The target was a bacterial DUF4440 domain-containing protein, or possibly one domain of it: MSILAKYNAAMEAKDEAAMNEILHDDYKFTMHASGNVLGKADVIKWAMSGDIKRDKIRVLFENDEIGVEHAFVTFNDGNTEAVMAVFKYQDGKMISLETGATKIPK

The starting binder was a nanobody (VHH): QLQLVESGGGLVQAGGSMRLSCAASGFSYILGMGWHRQAPGKQRELVAKIDSGGADYDDSVKGRFTISRDNTKNTVYLQMNSLKVEDTAVYYCAATRPGYYPNTTYWGQGTQVTVSS

Predicted structure:
């Protein structure tokens, strides 16, 4: 399975052990609006929390260095965002995430 | 149902201390929490915020106020020392959940802090 395929399966299953294997220990998710950068532990905690559900996932590109996918993300508060995600890989693991997103009106 | 409940406000003499608490419920995950205040006739302004990267303070409260967070209870505290009359305001708790678009901030109803000379 590709790294994105493993990630998408682990996120759907809320599989913490799989997430720990997929994410590089130096993983960083850059949140542009706030300037926050979430590390591996924080992102896994968020992923396990039940705060997000991802739908209509489309893998747009993937090679040994980079993975790109689009998904609709619905948060527990009922809001939805269309998210373009760019993951970078190092040593066969995800080391960074950057996103662009559009808020979907209710 | 997402809810933020502030407590601990009231009347205190200048130079005194007060501790505010804010309990968050219904959140699946909280990126950060903070305190803002609004004095009569003024805009709501940031006092302090705390996230995984640490705490940030408005310059007017540095050295006097300390924000802390108990992640096991989803509760944030504001310890206010050396209070001044100018600190009189309604203090609002804020909690931010992560988003890929700009983060979403939720607000409490506020608690009055009145500092008398």
């Amino acid at each position: 399975m590709s790294i994105l395929a493993k990630y998408n399966a682990a996120m759907e299953a809320k599989d913490e052990a799989a997430m720990n294997e997929i994410l590089h220990d130096d993983y960083k998710f850059t949140m542009h609006a706030s300037g926050n950068v979430l590390g591996k532990a924080d992102v896994i905690k968020w992923a396990m929390s039940g705060d997000i559900k991802r739908d209509k996932i489309r893998v747009l590109f993937e090679n040994d260095e980079i993975g790109v996918e689009h998904a609709f993300v619905t948060f527990n508060d009922g809001n939805t965002e269309a998210v373009m995600a760019v993951f970078k890989y190092q040593d066969g693991k995800m080391i960074s995430l950057e996103t662009g997103a559009t808020k979907i009106p209710k | 149902q997402l809810q933020l409940v502030e407590s601990g406000g009231g009347l205190v003499q200048a130079g005194g201390s007060m501790r505010l608490s804010c309990a968050a419920s219904g959140f699946s995950y909280i990126l950060g929490m903070g305190w803002h205040r609004q004095a009569p006739g003024k805009q709501r302004e940031l006092v302090a915020k705390i996230d995984s990267g640490g705490a940030d303070y408005d310059d007017s409260v540095k050295g006097r106020f300390t924000i802390s967070r108990d992640n096991t209870k989803n509760t944030v505290y504001l310890q206010m020392n050396s209070l001044k009359v100018e600190d009189t305001a309604v203090y609002y708790c804020a909690a931010t959940r992560p988003g890929y678009y700009p983060n979403t901030t939720y607000w409490g109803q506020g608690t009055q802090v009145t500092v008398s000379s």

The site combined target helices, including D42, K45 and W46, with strands bearing greasy residues such as F29, M31, V73, F75 and V83 and polar ones such as N36 and E81. Target loops added A33, S34, D51, N76 and D77. Numbering here is sequential along each chain, rather than by an antibody scheme.

All structures and binding effects were computed, so experiments might tell a different story. Each mutant was built from and compared with the reference, the best design up to that point.

The first mutant combined S28T, S52G and Y100F. Binder S28 lay against target D51 and hydrogen-bonded to N76, while binder S52 grazed target D42. Y100, in the binder's CDR3 loop, nestled among target F29, W46, V73, F75, V83 and T99. The predicted binding outlook was neutral, and the starting design remained the reference. F100 kept the same neighbors and the backbone hydrogen bond to target E81, suggesting that the tyrosine hydroxyl was dispensable here. T28 still touched target N76 without the hydrogen bond, and G52 made no lasting contact.

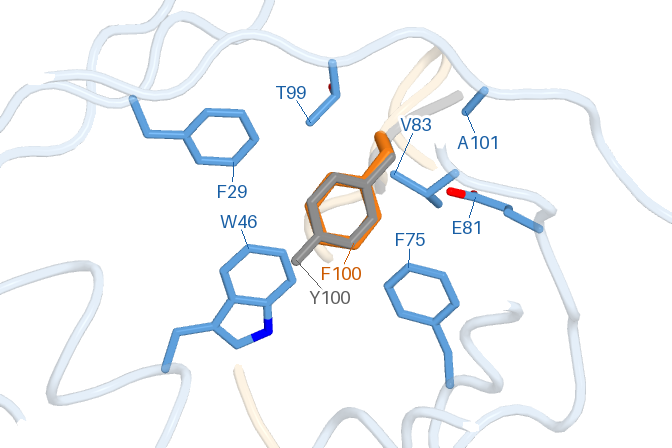
Y100F, with the old side chain in gray, the new one in orange and target residues including F29, W46 and F75 in blue. The close-ups each come from a single predicted structure, whose polar contacts are dashed; the text goes by what most predictions agree on, which may be fewer bonds.

G99L replaced a CDR3 glycine that only brushed target M31, F75 and E81. This mutant was predicted to rank below the reference as a binder. It could not be placed reliably on the target, so there were no new contacts to read. Glycine fits tight spaces and allows unusual backbone angles, and the loop may have needed either property.

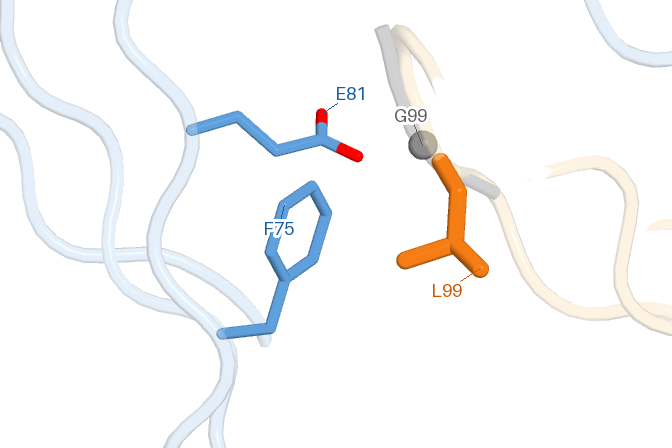
G99L beside target F75 and E81.

Next came G26L, R97H and G99E. Binder G26 skimmed target N76 and G99 had only its light contacts, while binder R97 rested on target F75 and formed a salt bridge with D77. With these swaps, the binder was expected to hold the target much less firmly. No dependable pose emerged. Histidine is shorter than arginine and mostly uncharged, and the new glutamate may have been repelled by target E81, but the effects could not be separated.

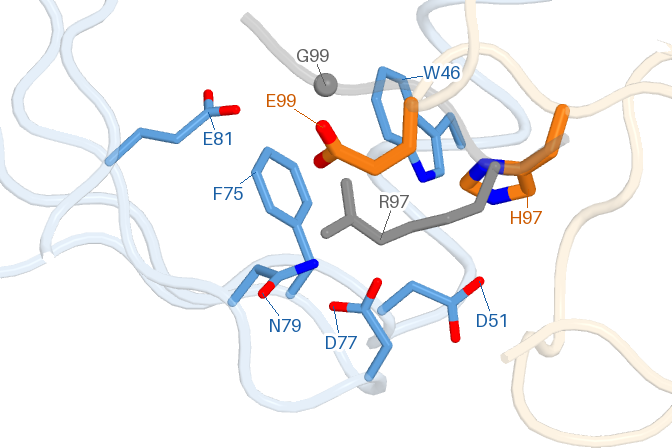
G99E and R97H near target F75, D77 and E81.

Another mutant carried L31S, P98R and G99Y. Binder L31 lightly touched target M31, N36 and L38, and binder P98, next to the glycine, leaned on target W46. The computed outlook was strongly negative, with no clear binding arrangement. Replacing a compact proline-glycine pair with bulky residues could have distorted CDR3, though L31S may have contributed.

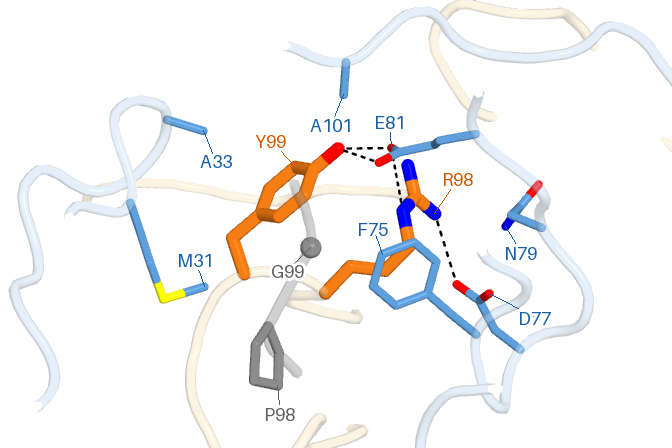
P98R and G99Y with target M31, F75 and E81 among their neighbors.

Y29P, A55T and T104V were tried together. Y29, in the binder's CDR1, lay across target K45, W46, S49 and D51. Binder A55 had no regular partner, and T104 just reached target D77. In the prediction, this mutant ranked far below the reference, and its position was uncertain. Proline removes the aromatic ring and constrains the backbone, making Y29P a plausible but unproven cause.

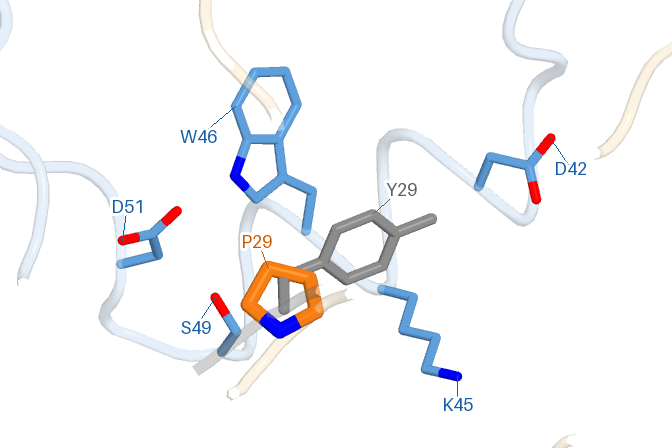
Y29P facing target K45, W46, S49 and D51.

D51Q, P98F and Y101H followed. The binder's own D51 hydrogen-bonded to target N36, and P98 sat on target W46. Binder Y101 touched target E81, A101, T102 and K103, with a backbone hydrogen bond to E81. The modelled grip was weaker than the reference's. Without a trustworthy pose, the contacts could not say which swap was responsible.

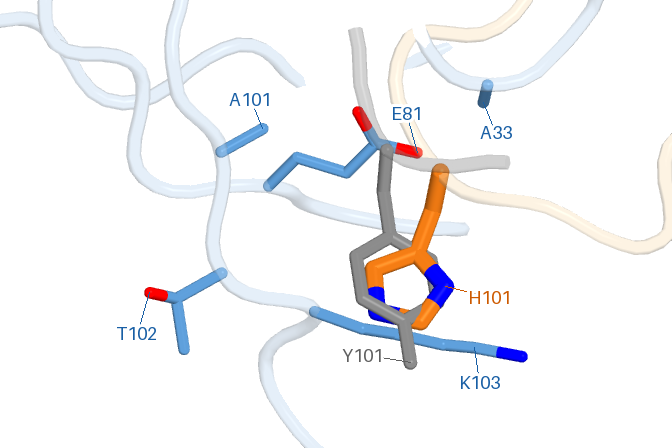
Y101H near target E81, A101, T102 and K103.

A55T was then tested alone, at a CDR2 position with no lasting target contact. Its predicted effect on binding was neutral, and it was not kept. Threonine found no partner either, which suggested that the earlier loss with Y29P, A55T and T104V came from one or both of the other swaps.

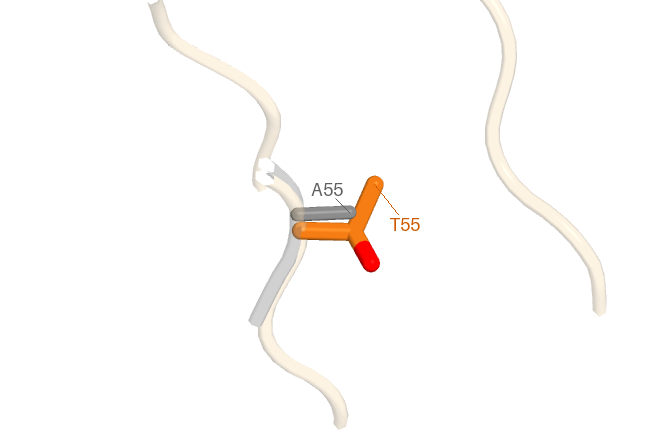
A55T, with no target residue close enough to be drawn.

The next mutant combined L31T, P102V and N103D. Binder L31 had its glancing contacts around target L38, P102 rested on target A33, and N103 hydrogen-bonded to target S34. The mutant was predicted to rank above the reference and took its place, carrying all three swaps forward.

Binder D103 now hydrogen-bonded to both target S34 and N36 and pressed against M31. V102 stayed on target A33, and T31 brushed target L38. Elsewhere, binder Y29 gained a hydrogen bond to the backbone of target D42, while binder D51 lost its bond to target N36. A carboxylate is well suited to accepting hydrogen bonds from serine and asparagine, so N103D offered a plausible explanation, although this mutant did not isolate it.

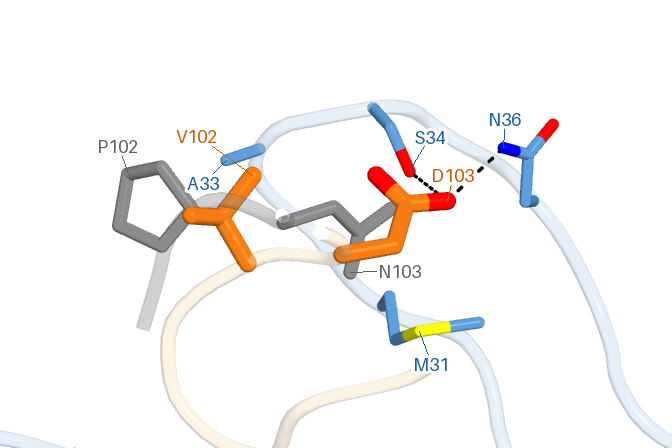
N103D and P102V alongside target M31, A33, S34 and N36.

R97L, Y100F and Y106K were made on this new reference. Binder R97 and Y106 both engaged target D77, through a salt bridge and a hydrogen bond respectively, while Y100 occupied its greasy pocket. The predicted outlook was negative. Neither L97 nor K106 of the binder kept a steady hold on the target, whereas F100 retained most of the pocket contacts. Binder V102 also let go of target A33, and D103 lost its bond to target N36. Since Y100F had been tolerated before, losing the partners of target D77 seemed the likelier cause.

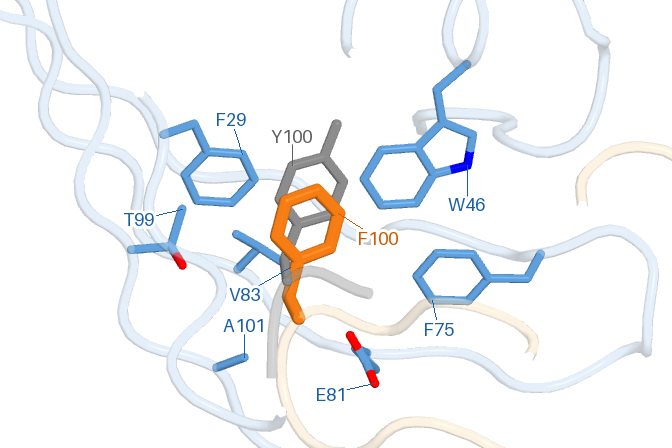
Y100F among target F29, W46, F75 and V83.

Y106L alone replaced the tyrosine that hydrogen-bonded to target D77. As a binder, this mutant was expected to fall below the reference. Leucine made no persistent contact, probably because it has neither the reach of tyrosine nor a hydroxyl to offer the aspartate.

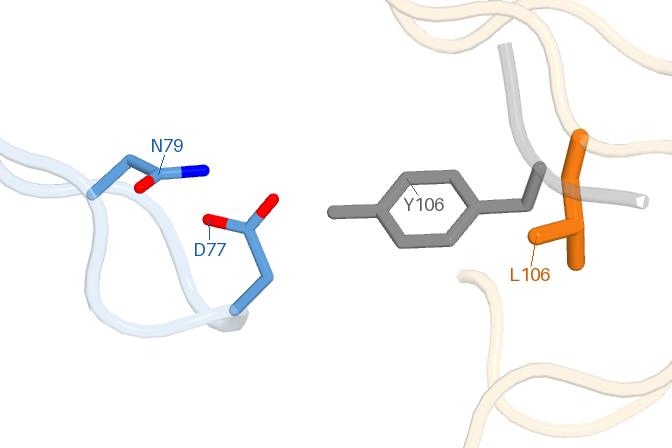
Y106L near target D77 and N79.

G99E was also tried alone. In the current reference, the glycine lightly touched target F29, M31, W46, F75 and E81. With glutamate, the binder was predicted to hold the target less firmly. It adopted a different pose, in which E99 only grazed target W46, D51 and F75. Both a greasy and a charged replacement had now fared worse, pointing to a need for glycine's small size or flexibility.

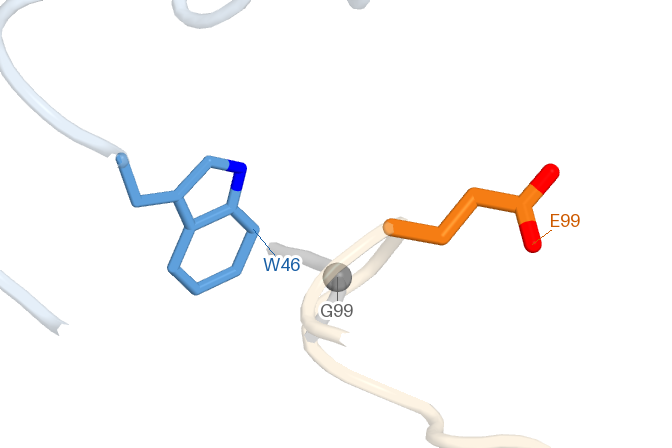
G99E near target W46, with the old binder laid onto the new pose.

Y100E changed the ring surrounded by target F29, W46, V73, F75, V83, L97 and T99, at a position with backbone hydrogen bonds to target E81 and T99. The computed binding outlook was sharply negative, and no convincing pose was found. Glutamate would give up the ring's broad packing surface and bring a charge into an oily pocket, both likely to be costly.

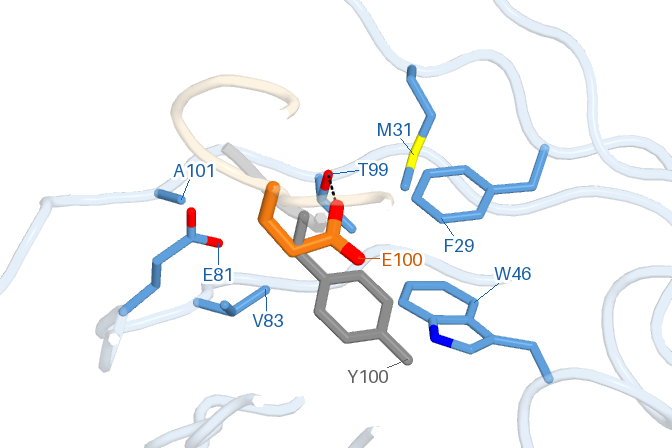
Y100E with target F29, W46, V83 and T99 around it.

Y29P, P98T and D103N came as a set. Binder Y29 lay on target K45 and W46 and bonded to the D42 backbone. P98 touched target M31, L38 and W46, and D103 bonded to target S34 and N36. The prediction put this mutant far below the reference.

The pose shifted. P29 kept only target W46, T98 moved to target M31 and S34, and N103 turned to target A33. Binder S28 lost its contacts, and new ones, including a salt bridge from binder R97 to target D51, apparently did not compensate. No single swap could be blamed for so broad a rearrangement.

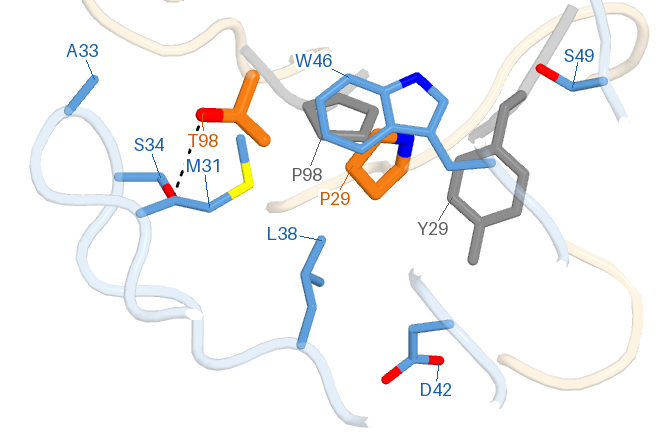
P98T and Y29P near target M31, S34, L38 and W46.

Y100K put a lysine in place of the tyrosine that sat among target F29, W46, F75 and their neighbors. The binder's predicted hold was far weaker, and it had no reliable placement. With either charge faring badly and phenylalanine tolerated in the first mutant, the pocket appeared to prefer an uncharged ring.

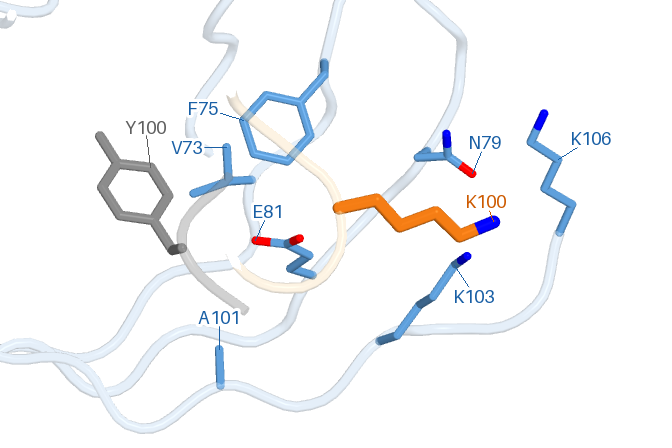
Y100K laid onto the earlier design's pose, near target V73, F75 and E81.

V102S replaced the valine resting on target A33. The predicted outlook was positive, and this mutant became the reference. S102 only skimmed target M31, A33, S34 and E81. Some other contacts faded too, including binder P98 on target M31 and the bond from binder Y29 to the target D42 backbone. The contacts therefore did not explain the gain, though a small polar residue may have sat more comfortably near target S34 and E81.

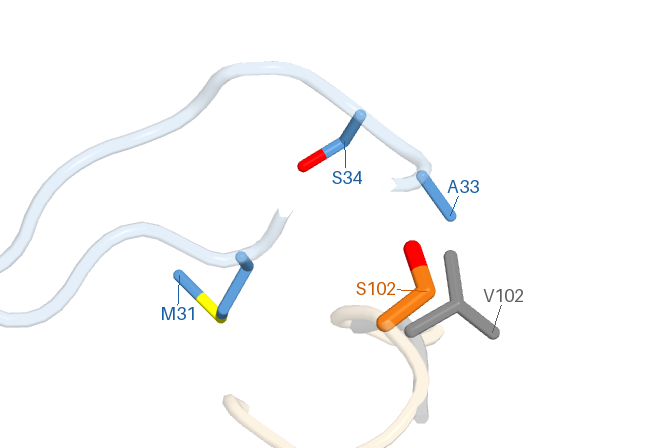
V102S beside target M31, A33 and S34.

P98V altered the proline that now lay against target L38 and W46. This mutant was computed to rank far below the reference. Valine still touched target W46 and picked up M31, but binder Y100 lost its contact with target L97 and its backbone bond to target T99. Binder S52 also lost a hydrogen bond to target D42, although Y101 gained some packing. Proline's rigid ring may have been shaping CDR3 so that Y100 could seat fully.

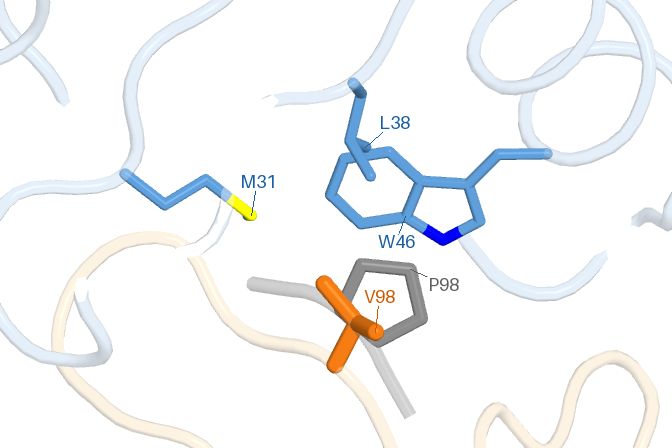
P98V against target M31, L38 and W46.

D103S shortened the residue that leaned on target M31 and hydrogen-bonded to S34 and N36. With serine, the binder was expected to hold on less firmly. S103 kept only the bond to target N36, supporting the idea that aspartate's branched carboxylate was useful for reaching both polar partners at once.

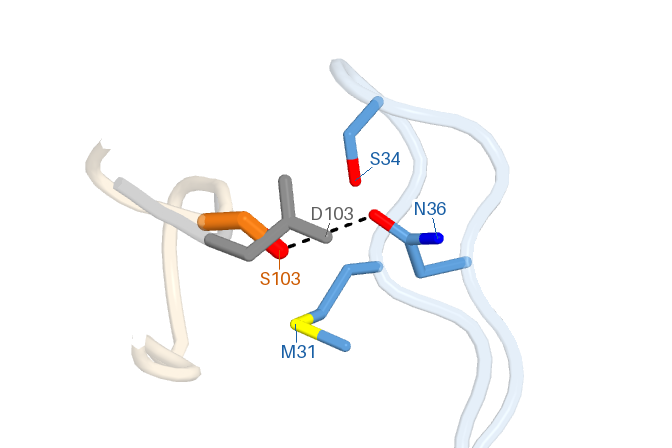
D103S next to target M31, S34 and N36.

Y101Q replaced a tyrosine that lay on target A101 and K103 and made a backbone hydrogen bond to E81. The modelled outlook was neutral, so the reference stayed. Glutamine lost the packing but kept the backbone bond, and binder Y29 lost a hydrogen bond to target D42. The backbone at binder position 101 seemed to matter more than its ring.

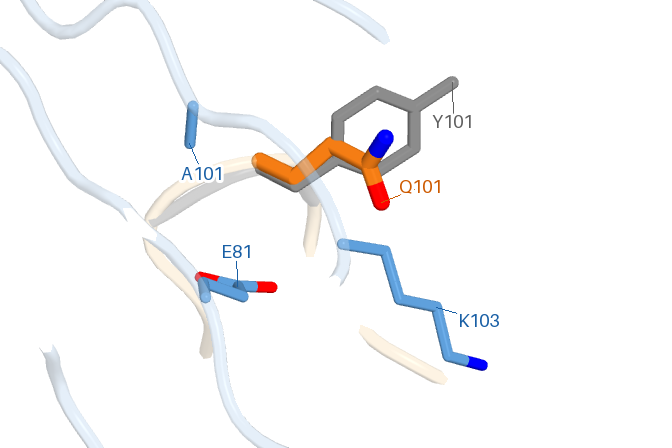
Y101Q beside target E81, A101 and K103.

Y29N, P98S and Y106W were combined next. Binder Y29 touched target D42, K45 and W46, P98 sat on target L38 and W46, and Y106 bonded to target D77. The mutant was predicted to rank far below the reference, with no credible pose. Losing the rings that lay against target W46 was a reasonable explanation, but the tryptophan could also have disturbed the bond to target D77.

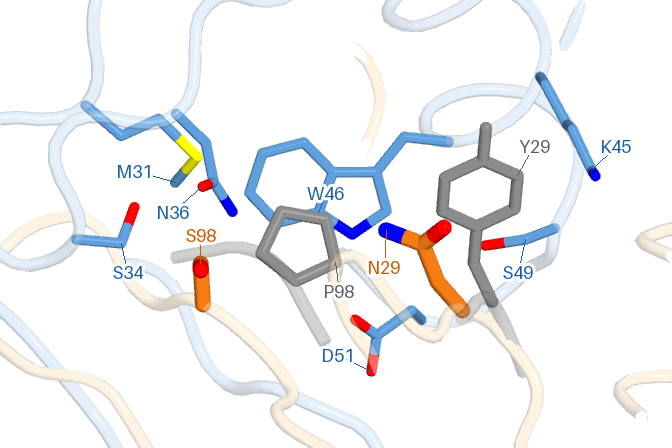
Y29N and P98S near target M31, K45, W46 and S49.

The best design overall was the one produced by V102S, which differed from the start by L31T, P102S and N103D. It ranked far above the starting nanobody in predicted binding, with moderate confidence in the modelled interface.

Its sequence was: QLQLVESGGGLVQAGGSMRLSCAASGFSYITGMGWHRQAPGKQRELVAKIDSGGADYDDSVKGRFTISRDNTKNTVYLQMNSLKVEDTAVYYCAATRPGYYSDTTYWGQGTQVTVSS

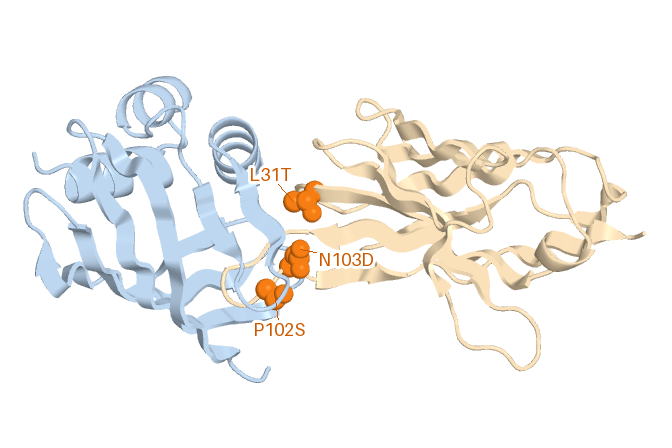
The final complex, with the target in pale blue, the binder in pale orange and side chains that differ from the start as orange spheres.

Against this target, the predictions favored an interface carried mainly by CDR3. At its center was an uncharged aromatic residue at binder position 100, filling the pocket around target F29, W46 and F75, with proline at binder position 98 and glycine at 99 leading into it. Around that core, they favored binder D103 bonding to target S34 and N36, serine over valine at binder position 102, and Y106 bonding to target D77. Binder R97 paired with target D77, and binder Y29 on target K45 and W46, also looked worth keeping, though both were changed only in combinations. Binder positions 55 and 101 each tolerated the swap tested alone. The changes to avoid in the binder were a charge at 100, a larger residue at 99, loss of the proline at 98, and side chains at 103 or 106 that could no longer reach all their polar partners.